Engineer: How does this minibinder sit on its target, the Ignavibacteria UPF0237 protein ENN33_10635?

Target: MEKFPADDSTPASNELAEGRVIITSFGLNEPGIVAAITKSLSEAKCDIQDISQKLMEEFFTMIMIVDITNSPKDFKELQQELKEVAEKLNIKIYLQHEDVFRMMHRL

Starting design: SSDLEDFKFIFFVMDTFAENFPEEDDEDDEELIEFGRKFLRYLEKNGYPEEFSERFEELYRRLRSLIEEAQ

A model of the two together, with the target as the first chain:
């Protein structure tokens, strides 16, 4: 099928990666942090595309790339749920859309 | 180099929280402040890649501001 310009899959450039979020977390390192975060994301039908973590002394740091396009929950609902997870684990979790992430990081 | 990748990772984490620090409700976030102090000590001890000089100076000022406001 031919459409201007909506069906050019490359105007899938019009389909920005709005469904991808970057999840950043840190806190004192303890067992179960990754499990708790990934459980919450899995229950929300999010597609976890990358998980990377590093330790800095006693601190746990993690960056996740997650596609929320097919989640029944929107960004704000996920943000609230992960805030609750963060409070129970006594860590910090921050969500940001991938586009915002790219705009804020000038590296 | 793995050292560059480790720095970029930790820098990104710190930069994210420094730029998106929760609003005034969490101005006394002791964990963020302590993490910021440890990150600054890490950089003083290990240095940072030259290509990050301008970004580091901006982050450094931001972290000091957060630490000072928490007091």
């Amino acid at each position: 099928m031919e459409k201007f310009p909506a069906d050019d899959s490359t105007p899938a450039s019009n389909e920005l990666a709005e469904g991808r979020v970057i999840i950043t977390s840190f806190g004192l390192n303890e067992p179960g942090i990754v499990a708790a975060i990934t459980k919450s994301l899995s229950e929300a039908k999010c597609d976890i595309q990358d998980i990377s973590q590093k330790l800095m002394e006693e601190f746990f740091t993690m960056i996740m790339i997650v596609d929320i396009t097919n989640s029944p929950k929107d960004f704000k609902e996920l943000q609230q749920e992960l805030k609750e997870v963060a409070e129970k684990l006594n860590i910090k979790i921050y969500l940001q859309h991938e586009d915002v992430f790219r705009m804020m990081h000038r590296l | 180099s793995s050292d560059l990748e480790d720095f970029k990772f930790i820098f990104f984490v710190m930069d994210t929280f420094a730029e998106n620090f929760p609003e005034e409700d969490d101005e006394d976030d002791e964990e963020l402040i302590e993490f910021g102090r440890k990150f600054l000590r890490y950089l003083e001890k290990n240095g940072y890649p030259e290509e990050f000089s301008e970004r580091f100076e901006e982050l450094y000022r931001r972290l000091r501001s957060l630490i000072e406001e928490a007091q």

Analyst: Its first two helices lie across the target's strands. Binder Phe9, Val13 and Phe17 cover a stretch running from target Ile63 past Thr24 to Tyr94, while binder Phe35 rests against target Phe26, Met56 and Phe59. All structures and binding outcomes here are computed, and none has been measured. Each mutant alters the binder and is compared with the parent, the best design so far.

Engineer: Take Phe17Met + Asp29Ser. Phe17 spans target Thr24 to Phe26 and Lys92 to Tyr94; loop residue Asp29 has no lasting contact. Is that bad news for binding?

Analyst: No, the predicted news is neutral, so the parent stays. Met17 keeps only target Phe26, and Ser29 remains free. The ring's wider reach seems dispensable.

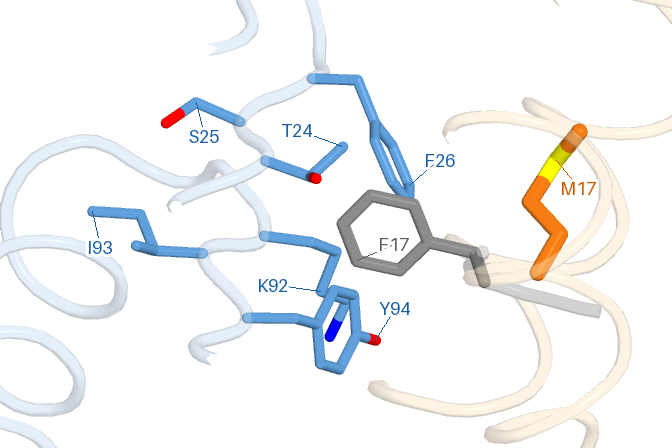
Phe17Met near target Phe26 and Tyr94, with the old side chain gray, the new one orange and target residues blue. Here and below, any dashes link polar atoms that lie close in one sampled model; the text counts only contacts that most of the models share.

Engineer: Val13 nestles against target Thr24, Thr61 and Ile63, and Arg55, in helix 3, grazes the target's tail. Is Val13Thr + Arg55Tyr less sticky?

Analyst: Yes, less sticky by prediction, and no reliable pose emerges. Threonine swaps a methyl for a hydroxyl that may be costly to bury, though Tyr55 could also be responsible.

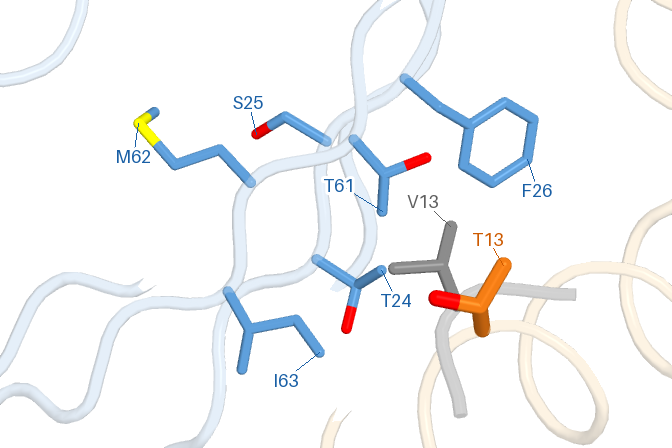
Val13Thr beside target Thr24, Thr61 and Ile63.

Engineer: Would Phe11Leu + Arg55Lys lose grip? Phe11 has no regular partner, and Arg55 only skims target Met104 to Leu107.

Analyst: No, the modelled grip stays about the same. The pose shifts, with Leu11 meeting target Phe101 and both new residues touching target His105. Binder Asp6 and Phe9 lose some contacts, perhaps cancelling the gains.

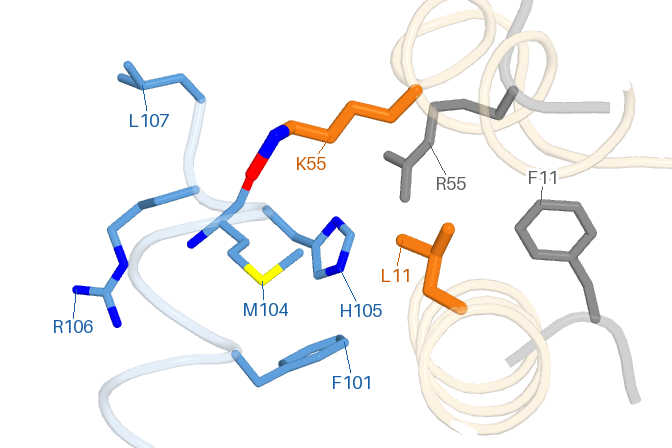
Arg55Lys and Phe11Leu near target Phe101 and His105.

Engineer: In helix 2, Glu31 brushes target Phe26 and Asn90, and Lys38 forms salt bridges with target Glu57 and Glu58. The binder's own Glu58 is free. Does Glu31Tyr + Lys38Tyr + Glu58Trp hurt binding?

Analyst: No, it is predicted to change little. Tyr31 meets target Phe26 and Leu28 and hydrogen-bonds to Asn90. Tyr38 touches target Met56 and Glu57, while Trp58 finds nothing. Binder Arg41 now pairs with target Glu57, possibly offsetting the lost bridges.

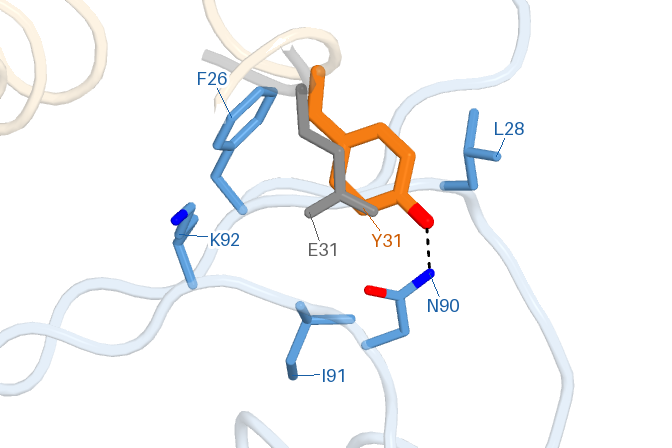
Glu31Tyr near target Phe26, Leu28 and Asn90.

Engineer: Does Val13Ile + Glu31His reduce stickiness? It changes the valine over target Thr61 and Ile63 and the glutamate near target Asn90.

Analyst: No, it is computed to be about equally sticky. Ile13 retains target Thr61 and Ile63, and His31 hydrogen-bonds to target Asn90. The site at 13 apparently accepts a slightly larger hydrocarbon.

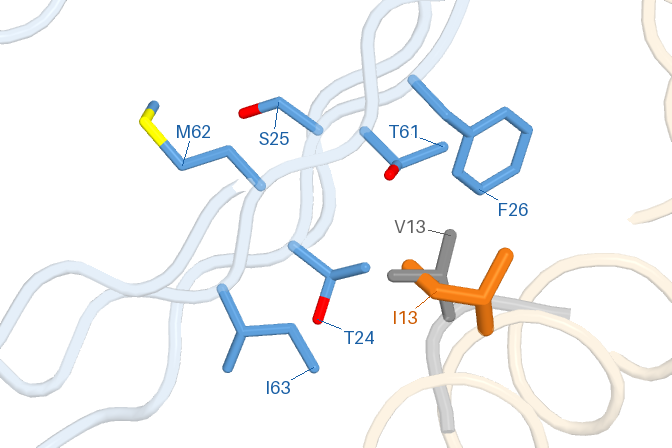
Val13Ile beside target Thr24, Thr61 and Ile63.

Engineer: Would Val13Gln + Asn20Tyr loosen the grip? Val13 sits on the strands, and Asn20 hydrogen-bonds to target Tyr94.

Analyst: Yes, the expected grip loosens, and the binder cannot be placed with confidence. A long polar amide may suit valine's niche poorly, but the bulk of Tyr20 is another candidate.

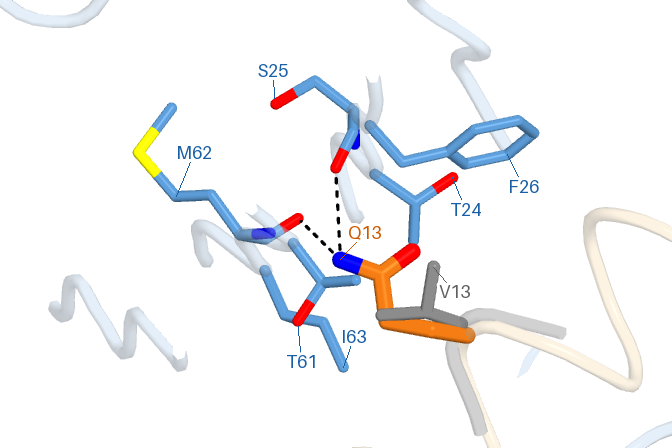
Val13Gln beside target Thr24, Thr61 and Ile63.

Engineer: Is Asn20Val + Glu34Ile bad news? Asn20 has that bond to target Tyr94, and Glu34 touches target Phe59, near the like charge of target Glu58.

Analyst: No, predicted binding holds. Val20 still touches target Tyr94, and Ile34 target Phe59. The hydrogen bond looks optional, and removing the repulsion brings no evident gain.

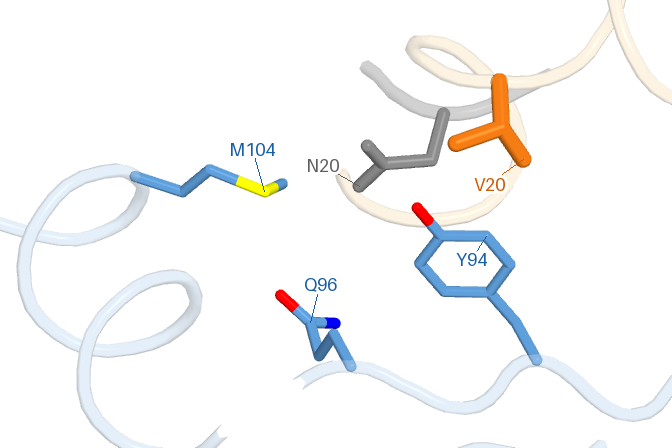
Asn20Val near target Tyr94, Gln96 and Met104.

Engineer: Phe17Ala + Asp29Ala trims the ring between target Phe26 and Tyr94, along with the free aspartate. Less sticky?

Analyst: No, about as sticky in the prediction. Ala17 touches only target Phe26, Ala29 touches nothing, and binder Asn20 loses its hydrogen bond. Again, this parent seems not to need the ring.

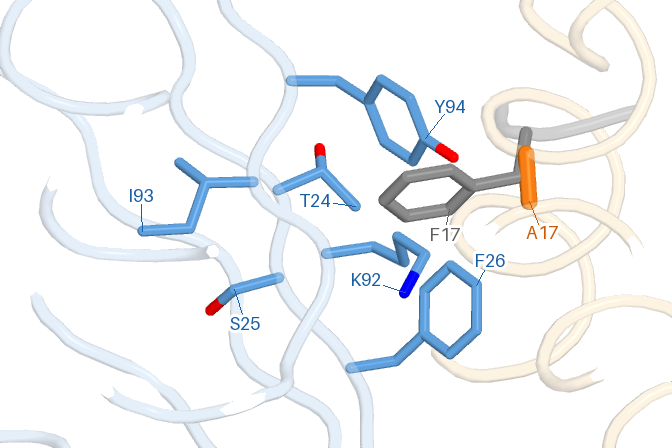
Phe17Ala near target Phe26, Lys92 and Tyr94.

Engineer: Asp6 forms a salt bridge with target Lys54, and Glu34 lies on target Phe59. Would Asp6Glu + Glu34Lys lose grip?

Analyst: No, the computed grip is much the same. Glu6 loses the bridge and just grazes target Leu55, while Lys34 hardly reaches target Phe59. Either both contacts are minor, or relieving the repulsion compensates.

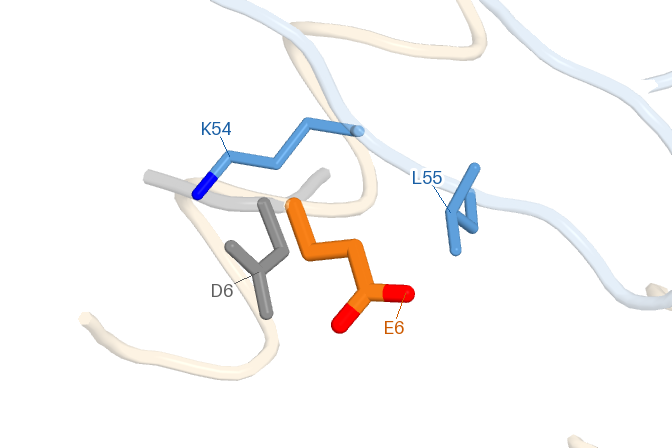
Asp6Glu near target Lys54 and Leu55.

Engineer: Is Glu34Lys + Phe35Tyr bad for binding? Beside Glu34's contact with target Phe59, Phe35 fits among target Phe26, Met56, Phe59 and Thr61.

Analyst: Yes, predicted binding suffers, with no dependable pose. Since Lys34 is tolerated alongside Glu6, suspicion falls on Tyr35, whose hydroxyl may not fit this greasy patch.

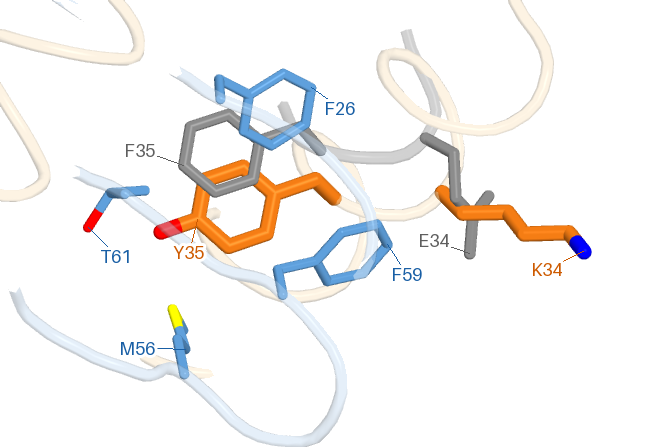
Phe35Tyr and Glu34Lys near target Phe26, Met56 and Phe59.

Engineer: Phe9 covers target Ser52 to Lys54 and Thr61 to Ile63, while loop residue Asp28 has no partner. Is Phe9His + Asp28Ser less sticky?

Analyst: No, it is predicted to be far stickier, and becomes the parent. His9 keeps those neighbors and adds hydrogen bonds to target Ser52 and Thr61. A ring that satisfies these hydroxyls is the likely reason, although Ser28, still out of contact, is not tested separately.

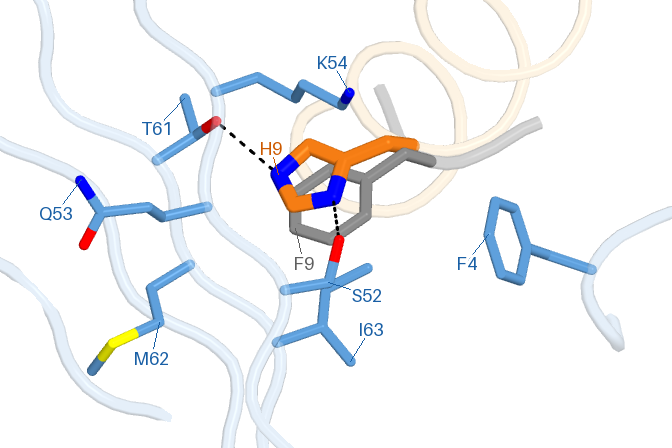
Phe9His among target Ser52, Lys54, Thr61 and Ile63.

Engineer: In this parent, Ile10 touches target Met56, and Glu31 hydrogen-bonds to target Asn90. Would Ile10Leu + Glu31Leu lose grip?

Analyst: No, the modelled grip tightens, and both mutations carry forward. Leu10 adds target Thr61, and Leu31 settles against target Phe26, Phe59, Ile91 and Lys92. That patch may prefer pure hydrocarbon to the more polar glutamate, tyrosine or histidine, though Leu10 may contribute too.

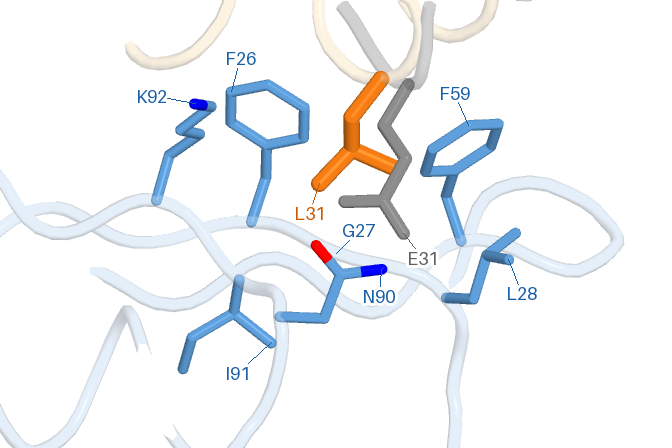
Glu31Leu near target Phe26, Phe59, Ile91 and Lys92.

Engineer: Val13 now also touches target Phe26, and Lys38 bridges to target Glu57 and Glu58. Is Val13Arg + Lys38Leu bad news?

Analyst: Yes, predicted binding suffers badly, and no trustworthy pose remains. Forcing a long, charged arginine into valine's place is a plausible cause, with the lost salt bridges perhaps adding to it.

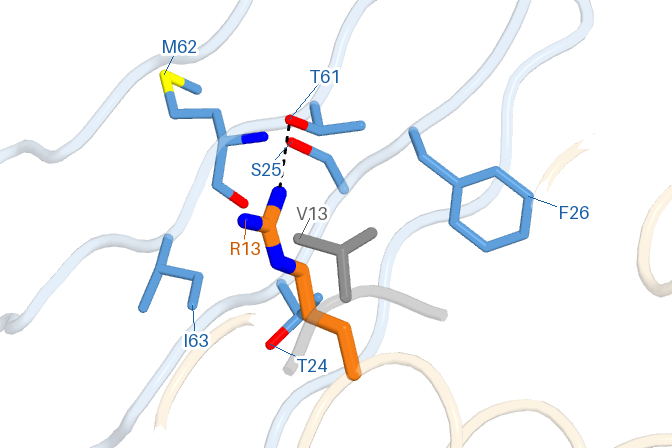
Val13Arg beside target Thr24, Phe26, Thr61 and Ile63.

Engineer: Phe21 grazes target Ile93, Asp29 now pairs with target Lys92, and Tyr42 leans on target Met56. Is Phe21Leu + Asp29Ala + Tyr42Leu less sticky?

Analyst: Yes, it is expected to be less sticky. None of the new residues holds a contact, and binder Leu31 slips off target Ile91 and Lys92, although binder Asp25 picks up that lysine. Asp29 may matter now that it has a partner, but the three effects cannot be separated.

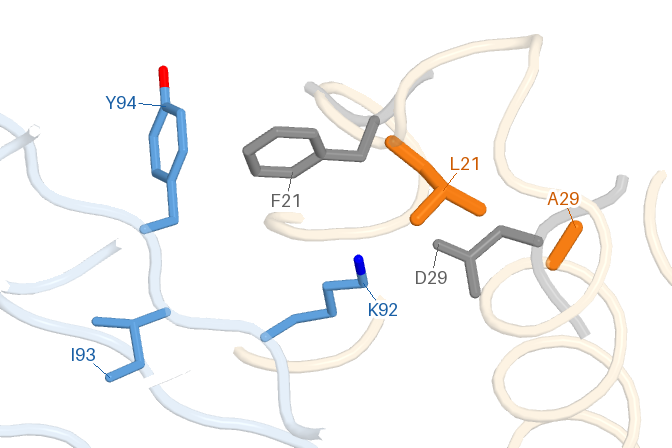
Phe21Leu and Asp29Ala near target Lys92, Ile93 and Tyr94.

Engineer: Would Val13Ser + Arg55His lose grip? Val13 sits between target Phe26 and Ile63, and Arg55 just reaches target His105.

Analyst: Yes, the computed grip loosens greatly. Ser13 keeps only target Thr61, His55 meets target His105, and binder Phe12 leaves target Ile22 and Ile63. Serine is probably too small and polar, in line with the other polar residues at 13, though none comes alone.

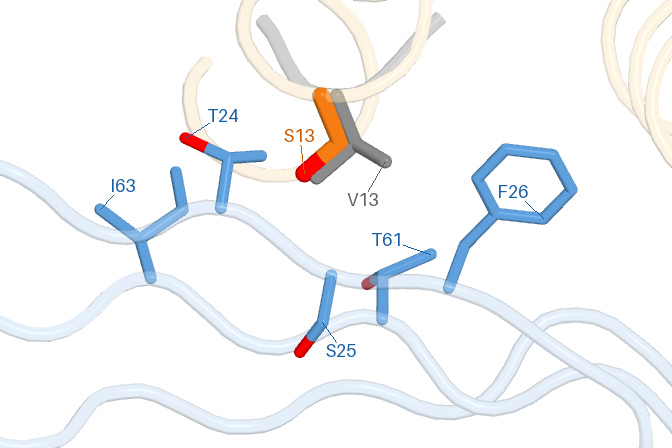
Val13Ser beside target Phe26, Thr61 and Ile63.

Engineer: Thr16 touches target Thr24 and Tyr94, loop residue Asp26 is free, and Leu31 lies against target Phe26, Phe59, Ile91 and Lys92. Does Thr16Val + Asp26Pro + Leu31Phe hurt binding?

Analyst: No, good news: predicted binding rises, making this the parent. Val16 adds target His105, and Phe31 leaves target Lys92 but reaches Gly27 and Leu28. Binder Lys8 and Phe11 gain target Leu107, while binder Leu10 loses its contacts. Broader nonpolar coverage may help, as may Pro26 stiffening the loop without touching the target.

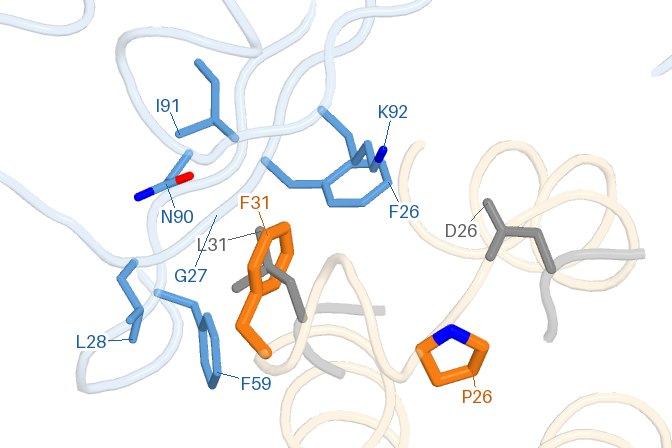
Leu31Phe and Asp26Pro near target Phe26, Leu28 and Phe59.

Engineer: Phe17 now touches only target Phe26, while loop residue Glu24 forms a salt bridge with target Lys92 and hydrogen-bonds to Tyr94. Is Phe17Ala + Glu24Met less sticky?

Analyst: Yes, far less sticky by prediction. Ala17 keeps target Phe26, but Met24 finds no partner, and binder Asp29 also loses target Lys92. Since Ala17 is tolerated in the starting design, the lost polar network is the likelier cause.

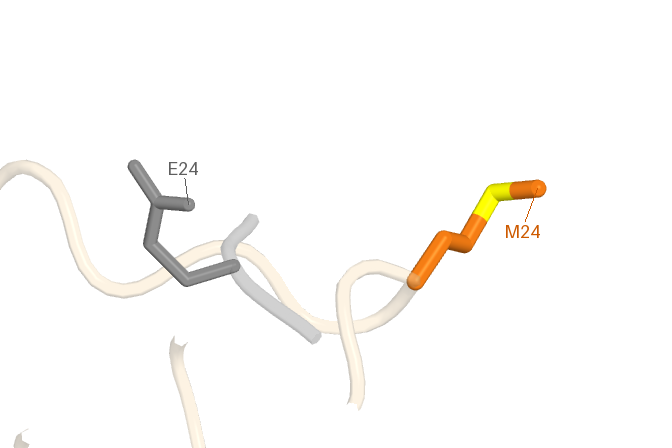
Glu24Met, with the old binder laid onto the new pose and no target residue near enough to draw.

Engineer: Which design is best overall?

Analyst: The one carrying Phe9His + Ile10Leu + Thr16Val + Asp26Pro + Asp28Ser + Glu31Phe. It is predicted to bind far better than the start, with a confidently modelled interface.

Final design: SSDLEDFKHLFFVMDVFAENFPEEDPESDEFLIEFGRKFLRYLEKNGYPEEFSERFEELYRRLRSLIEEAQ

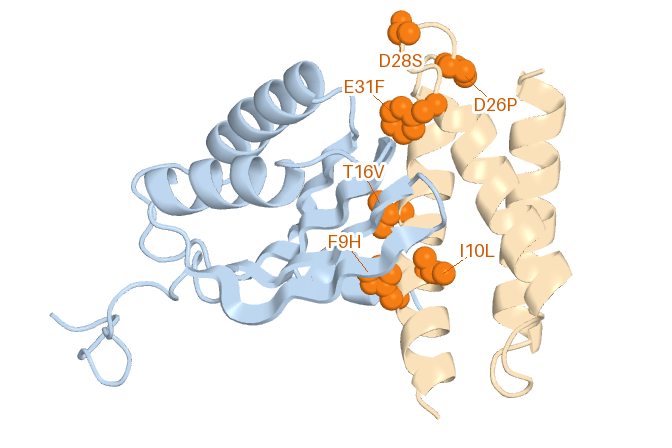
The final complex, with the target pale blue, the binder pale orange and side chains that differ from the start as orange spheres.

Engineer: So what does this target want from a binder?

Analyst: The predictions favor a nonpolar center with well-placed polar partners around it, though these preferences come from combined mutations. On the binder, that means histidine at 9 for target Ser52 and Thr61, valine or isoleucine at 13 over target Thr61 and Ile63, and valine at 16 by target Tyr94. Phenylalanines at 31 and 35 cover target Phe26 and Phe59, and acidic residues at 24 and 29 hold target Lys92.

Binder positions 17 and 34 look forgiving, at least in the starting design. The predictions argue against polar or charged side chains at 13, tyrosine at 35, and removing the loop's acids once they engage target Lys92.